Client: The target is a hydantoinase B/oxoprolinase domain-containing protein from Pseudomonadota.

Target sequence: MFPVRIESYAINPDSGGTGRYRGGCGAIRVWRLLDGADATGALCMERMKSPPFGLLGGKAGAAAAVKLTKQDGTVRHLPGKGAFSAPAGSVIEMITPGSGGFGPPAERDRAAIGRDLVDGYVSTASAERDYGVADPQALREASED

Starting minibinder: DSFGIILILLYPDKDGKIHYVLNDPNRPPKTIQLSDDFSVELDENGLLSDEEVERLFKWVMSQ

Predicted starting complex, target first:
Amino acid sequence: MFPVRIESYAINPDSGGTGRYRGGCGAIRVWRLLDGADATGALCMERMKSPPFGLLGGKAGAAAAVKLTKQDGTVRHLPGKGAFSAPAGSVIEMITPGSGGFGPPAERDRAAIGRDLVDGYVSTASAERDYGVADPQALREASED
Amino acid sequence: DSFGIILILLYPDKDGKIHYVLNDPNRPPKTIQLSDDFSVELDENGLLSDEEVERLFKWVMSQ
């Protein structure tokens, strides 16, 4: 029996740091530890070439994390390195970091923001809050072509 | 250097043989039995020590 089910793998919206050039987005991979046996594990989060902090007015990308949720609903944020227990039925969320942005967000090309809205890299809330887009839903719709 | 999450789960099968699953962000995990000549030791709490963690990562990544 395969002990782990991949439940999802998706882009983490808004995880790339805002800027004239947005940082790359991270991802979320979700595992469920299936029936029968408790597992023991080891975790190591390696450094990236692109640090999460922003440059020249850009903002930091979202931080990495690994979150373990037990069957009873208990949640642990695992340290970035070391051993851990994973009881049967646990859900492990592996969240990779976003990269930092470069340059002021106010200078970002509006067409690029629109493409990000369509592709799911930037939420409508972030487009308004961080990029100053007055009607992000309209920009998204205009960019779908 | 890319940032990655390397995560290994160890678990016994029904015959008591130890298997591992390795997270690789670019591919689905696979279940692999530890070889007969490689074993790990757990402490009284069922956890790998820091030394055992290093040994395990080195061995798995060499496979």

Consultant: All the structures and binding outcomes we discuss are computed predictions, not measurements.

Client: What does I8V+T31V+G46Y do to the starting binder?

Consultant: Predicted affinity decreases, so the start remains the working design. V8 keeps the backbone hydrogen bond with target A42, V31 still rests on target F2, and Y46 retains the backbone bond to target T40. These unchanged contacts don't explain the loss.

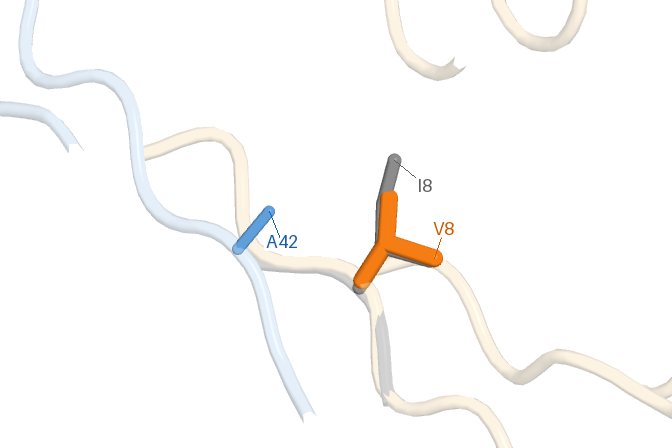
I8V beside target A42, with the old side chain gray, the new one orange and target residues blue. Here and below, any dashes link polar atoms that lie close in one sampled model; the text counts only contacts that most of the models share.

Client: How about D1W+L9E+K30V?

Consultant: The modelled interaction gets much weaker, and the mutant has no reliable placement. Binder L9 normally sits among target W31, L33, A39, F84 and I92, whereas binder D1 and K30 make little or no contact. Putting a charge into that nonpolar pocket is the likeliest cause, though the edit isn't isolated.

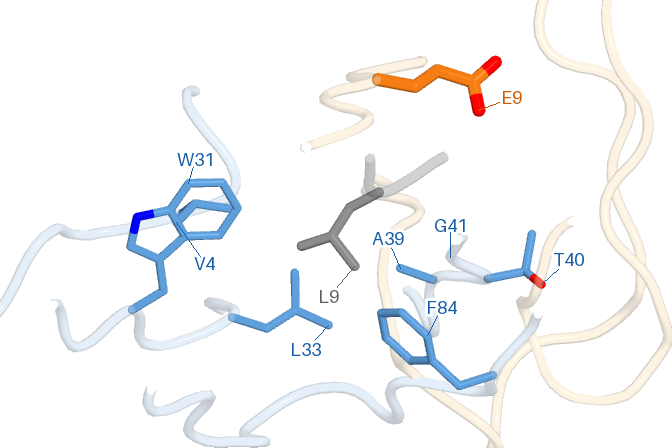
L9E laid onto the earlier pose, with target V4, W31, L33, A39, T40, G41 and F84.

Client: And I6L+L10V+Y11L?

Consultant: It is predicted to be deleterious. L6 and V10 preserve the backbone bonds with target C44 and T40, and L11 reaches target A39 as well as P3. Elsewhere, binder E54 loses its salt bridge with target K81, and binder F3 and L47 leave target E46 and A83. Reshaping this strand may disturb the fit farther away.

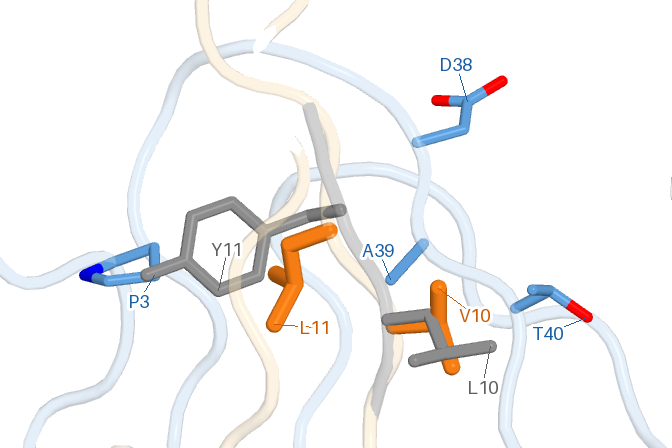
Y11L and L10V with target P3, D38, A39 and T40.

Client: What happens with L56W alone?

Consultant: The modelled interaction gets weaker. L56, on the binder's helix, only grazes target A42. Tryptophan packs against it, but the binder shifts, losing the bond from its G46 to target T40 and the contacts of its F3 and P29 with target E46 and W31. The large ring probably needs more room than is available.

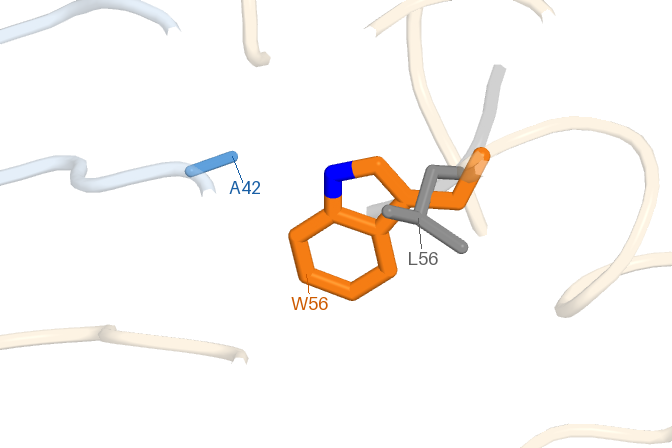
L56W next to target A42.

Client: What about L9F+Y11K+L42V?

Consultant: Predicted affinity decreases sharply, and no dependable bound arrangement emerges. The edits replace the leucine in the pocket by target W31 and F84, the tyrosine on target P3 and the loop leucine on target T40. Phenylalanine may fit the pocket poorly, but the other edits could share the blame.

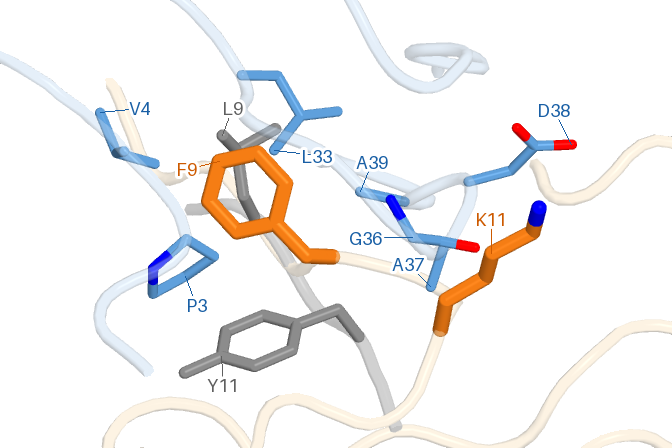
L9F and Y11K laid onto the earlier pose, with target P3, V4, L33 and G36 through A39.

Client: How does F3H+L9F+L42R fare?

Consultant: This mutant is predicted to be strongly deleterious. F9 gains target V4 and A86 but gives up L33 and A39. Of the broad target patch under binder F3, histidine keeps only M48 and P97, while R42 hardly reaches target T40. Both mutants with L9F do badly, suggesting that the pocket selects for shape as well as hydrophobicity, although both also alter binder L42.

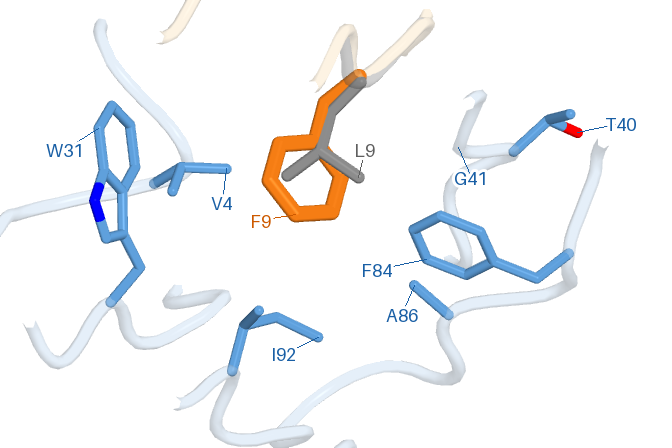
L9F among target V4, W31, T40, G41, F84, A86 and I92.

Client: What does L48Y do?

Consultant: Predicted affinity decreases. Binder L48, in a loop, skims target T40 through A42 and A83. Tyrosine packs against T40 and A83 and hydrogen-bonds to T40, but binder L10 and G46 lose their own contacts with that threonine. The new bond seems to come at the expense of existing ones.

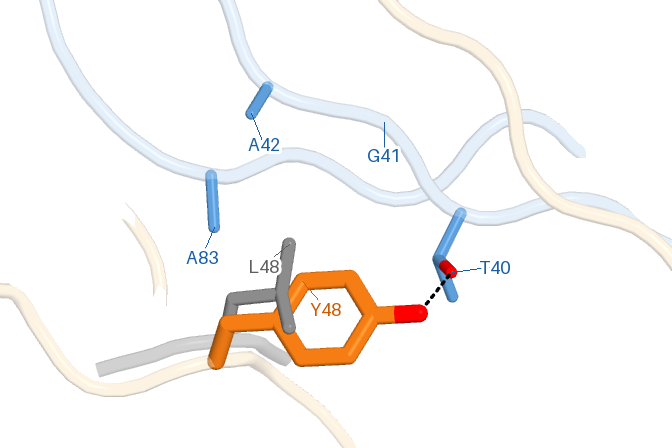
L48Y with target T40, G41, A42 and A83.

Client: And L7M?

Consultant: It is predicted to be neutral, so the working design keeps L7. Methionine covers the same target W31, L43, F84 and M94 and adds I92, while the salt bridge to target K81 and some packing by binder F3 disappear. This greasy patch apparently accepts another flexible nonpolar side chain of similar size.

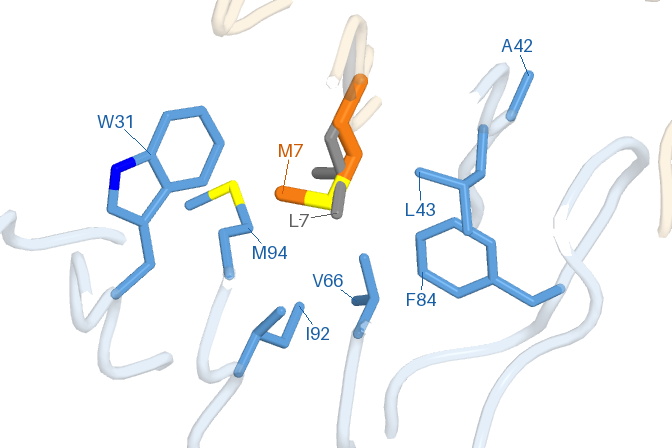
L7M among target W31, A42, L43, V66, F84, I92 and M94.

Client: What comes of I5K+L47N+F57R?

Consultant: The modelled interaction gets far weaker, leaving the binder's position uncertain. Binder I5 ordinarily lies against target M45, V66 and M94 through T96; binder L47 against target A83 through S85; and binder F57 against target A42 through C44. Polar or charged replacements probably spoil this hydrophobic packing, though their effects can't be separated.

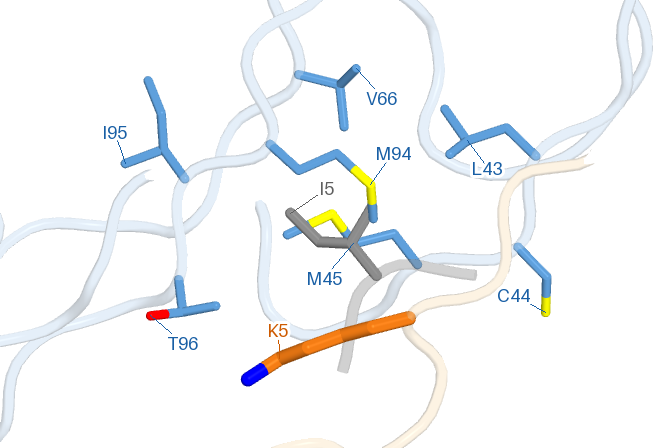
I5K with target L43, C44, M45, V66, M94, I95 and T96.

Client: How about I8N by itself?

Consultant: Predicted affinity decreases greatly, with no trustworthy pose. Binder I8 pairs with target A42 through its backbone, yet its side chain evidently matters. Isoleucine favors an extended strand much more than asparagine does, so the edit may destabilize the pairing strand. Valine, also a good strand former, keeps that bond in the earlier mutant.

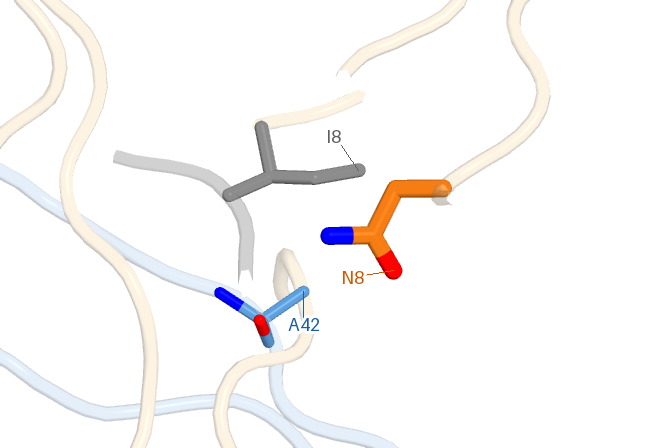
I8N laid onto the earlier pose, beside target A42.

Client: And I6L+L10I+P29Y?

Consultant: The combination is predicted to be deleterious. The backbone bonds at binder positions 6 and 10 survive, and L6 adds packing against target C44. However, Y29 loses the proline's contact with target F2, keeping target I6 and W31, and the salt bridge to target K81 goes. Removing proline might loosen that binder loop.

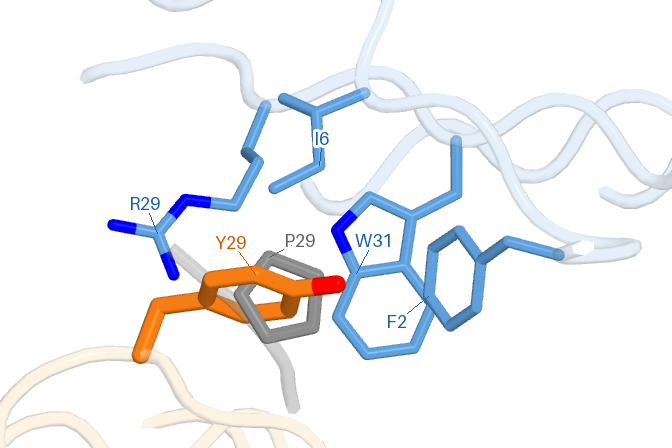
P29Y with target F2, I6, R29 and W31.

Client: What does T31L give?

Consultant: Predicted affinity increases, and this mutant becomes the working design. Threonine in this binder loop touches only target F2, while leucine spans F2 and P3. Binder Y11 also gains target A37 and D38, although binder L47 leaves target A83. Longer nonpolar reach plausibly helps, since the shorter valine in the earlier combination contacts only F2.

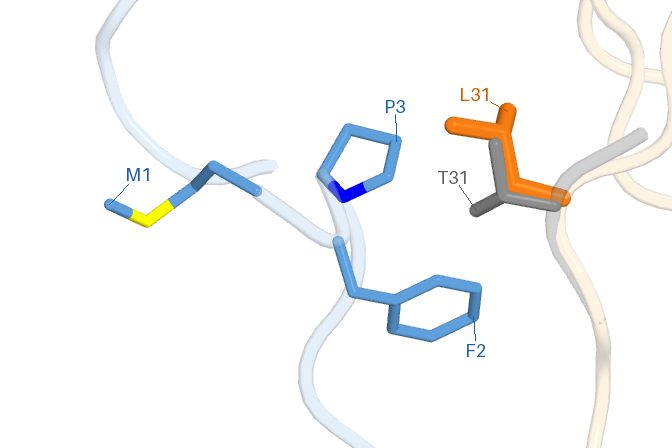
T31L beside target M1, F2 and P3.

Client: From there, what about I6Y+L10Q+F57M?

Consultant: The modelled interaction gets much weaker. Y6 and Q10 keep their backbone bonds, Q10 adds a hydrogen bond to target T40, and M57 meets target A42 through C44 as phenylalanine does. Binder I5 and L9 lose target M45 and A39, respectively. Poorer hydrophobic packing may contribute, but the contacts don't fully explain so large a drop.

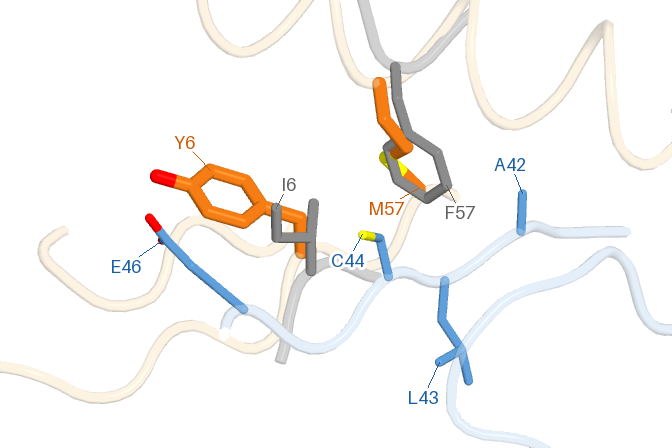
F57M and I6Y with target A42, L43, C44 and E46.

Client: How does L9A+Y11R+L31V turn out?

Consultant: Predicted affinity decreases steeply. The binder moves: A9 touches target F2 instead of the leucine's pocket, R11 trades the tyrosine's patch for a glancing contact with target G36, and V31 has no stable partner. Binder G4 now pairs with target C44 instead of E46. The strand has slipped, suggesting that the replaced side chains help set its register.

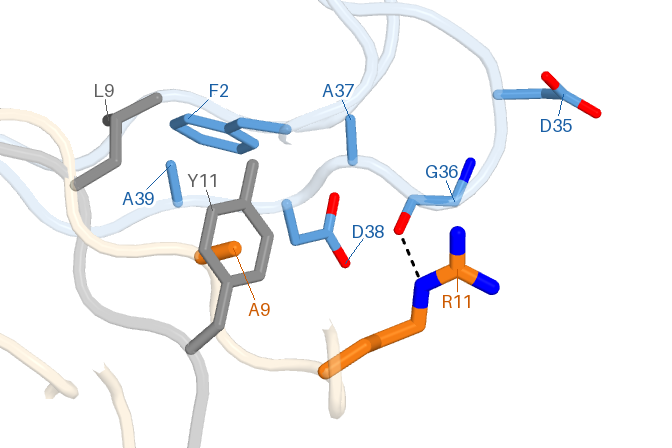
L9A and Y11R, with the old binder laid onto the new pose, near target F2 and D35 through A39.

Client: And I6A+L9R+Y11W?

Consultant: It is predicted to be highly deleterious, and the binder can't be placed with confidence. Arginine puts a long, charged side chain where leucine fills the pocket by target W31 and F84, echoing L9E. Alanine opposite target C44 and a bulkier ring near target P3 may add to the damage.

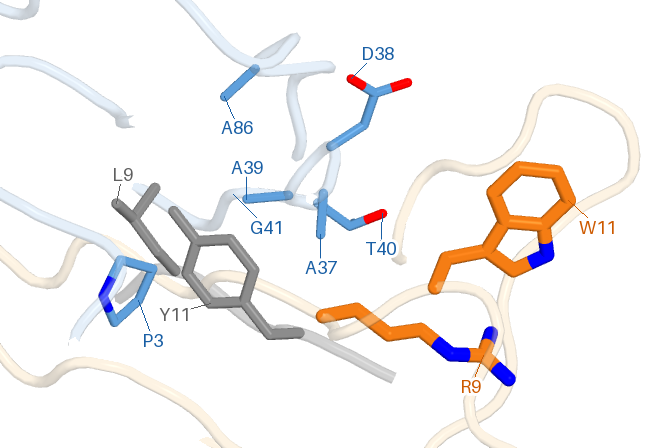
L9R and Y11W laid onto the earlier pose, with target P3, A37 through G41 and A86.

Client: What is the effect of N23W?

Consultant: The modelled interaction becomes far weaker. N23, on the binder's second strand, hydrogen-bonds to target R29 and lies against target W31 and M94. Tryptophan touches all of them but forfeits the bond, and binder V21 loses target V4. A small polar group seems to suit this spot beside the arginine better than a big ring.

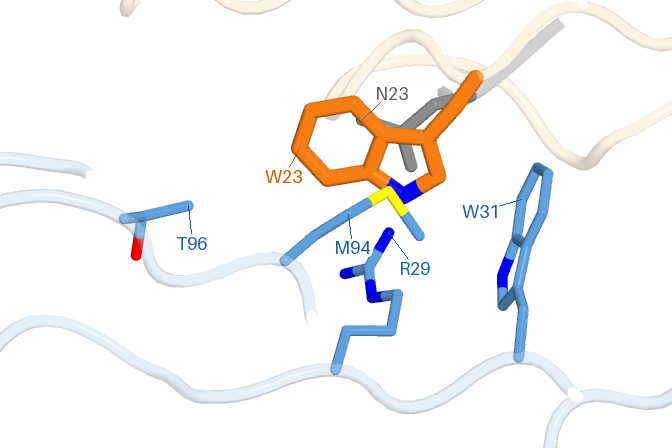
N23W with target R29, W31, M94 and T96.

Client: How about Y11F?

Consultant: Predicted affinity is essentially unchanged, and the working design stays as it is. Phenylalanine retains target P3 and A37 through A39 and adds V4 and L33. Binder V21 and L9 lose those same additions, and binder G4 loses its bond with target E46. The hydroxyl looks dispensable, with packing mostly redistributed.

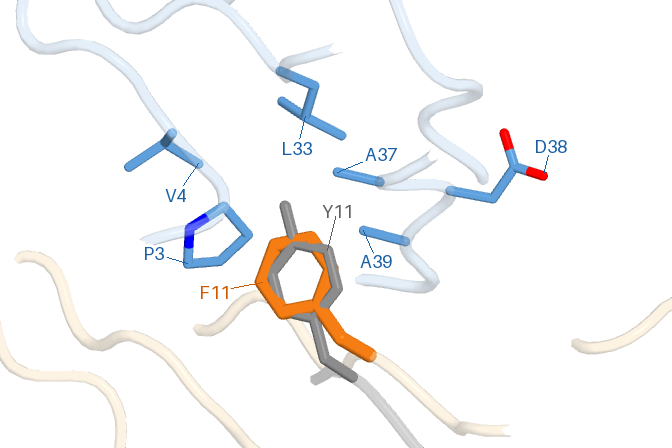
Y11F among target P3, V4, L33, A37, D38 and A39.

Client: And F3Y?

Consultant: That edit is predicted to be neutral and isn't carried forward. In the working design, binder F3 only brushes target P97, and tyrosine is similarly loose against target E46, R47 and M48. An extra hydroxyl probably matters little on such a lightly engaged ring.

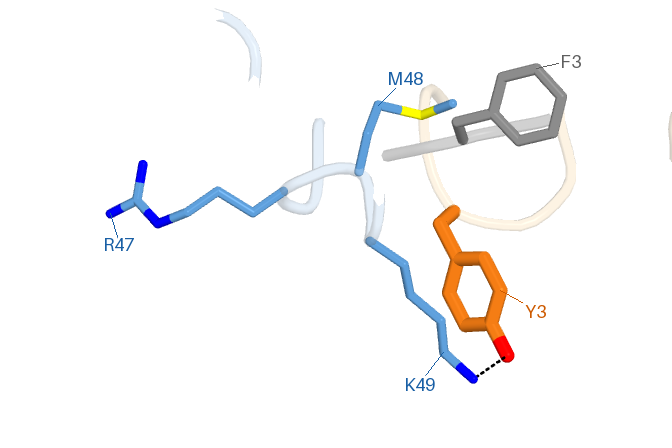
F3Y near target R47, M48 and K49.

Client: What happens with I6Y+Y11F+L42F?

Consultant: The modelled interaction gets stronger, making this the working design. Y6 keeps the backbone bond with target C44 and adds packing against target E46. F42 settles onto target T40, which leucine now scarcely reaches, and F11 keeps the tyrosine's partners. Since Y11F alone is neutral, the rings at 6 and 42 are plausible contributors, but neither is isolated, and I6Y also appears in a much poorer mutant.

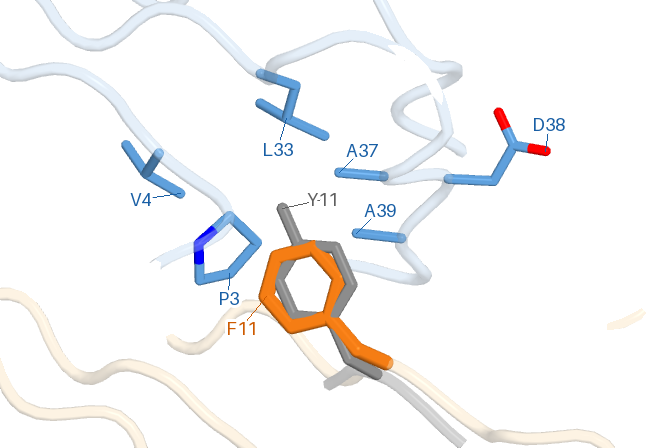
Y11F with target P3, V4, L33, A37, D38 and A39.

Client: Which design is best overall?

Consultant: The one carrying I6Y+Y11F+T31L+L42F. Its predicted affinity is far higher than that of the start, and its interface is modelled with confidence.

Final sequence: DSFGIYLILLFPDKDGKIHYVLNDPNRPPKLIQLSDDFSVEFDENGLLSDEEVERLFKWVMSQ

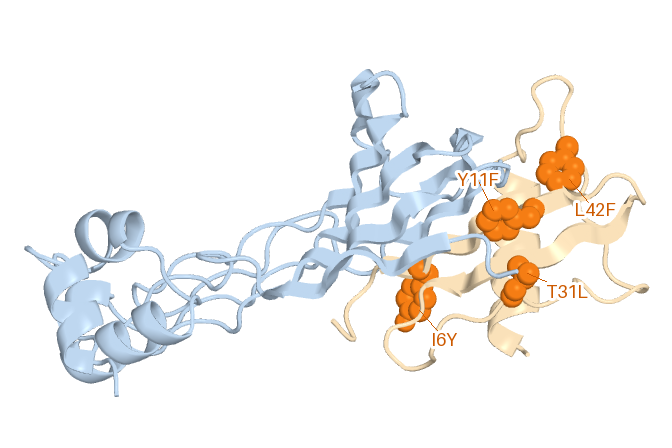
The final complex, with the target pale blue, the binder pale orange and side chains that differ from the start as orange spheres.

Client: So what does this target want from a binder?

Consultant: The predictions favor a strand whose backbone, at binder positions 4, 6, 8 and 10, pairs with target E46, C44, A42 and T40, with a good strand former such as isoleucine at 8. The intervening side chains do best when nonpolar: isoleucine at 5, leucine or methionine at 7, and leucine at 9 in the pocket by target W31 and F84. Position 11 takes tyrosine or phenylalanine.

Around that strand, they favor a small hydrogen-bonding residue at 23 facing target R29, and leucine at 31 across target F2 and P3. The best design also has rings at 6 and 42, nonpolar packing from its P29, L47, V53 and F57, and a salt bridge from its E54 to target K81.

They disfavor asparagine at 8, tryptophan at 23 or 56, and tyrosine at 48. On the less direct evidence of combined edits, they also argue against charges at 5, 9 or 57 and against resizing L9. A new contact appears to be worth little when it displaces the pairing and packing already there.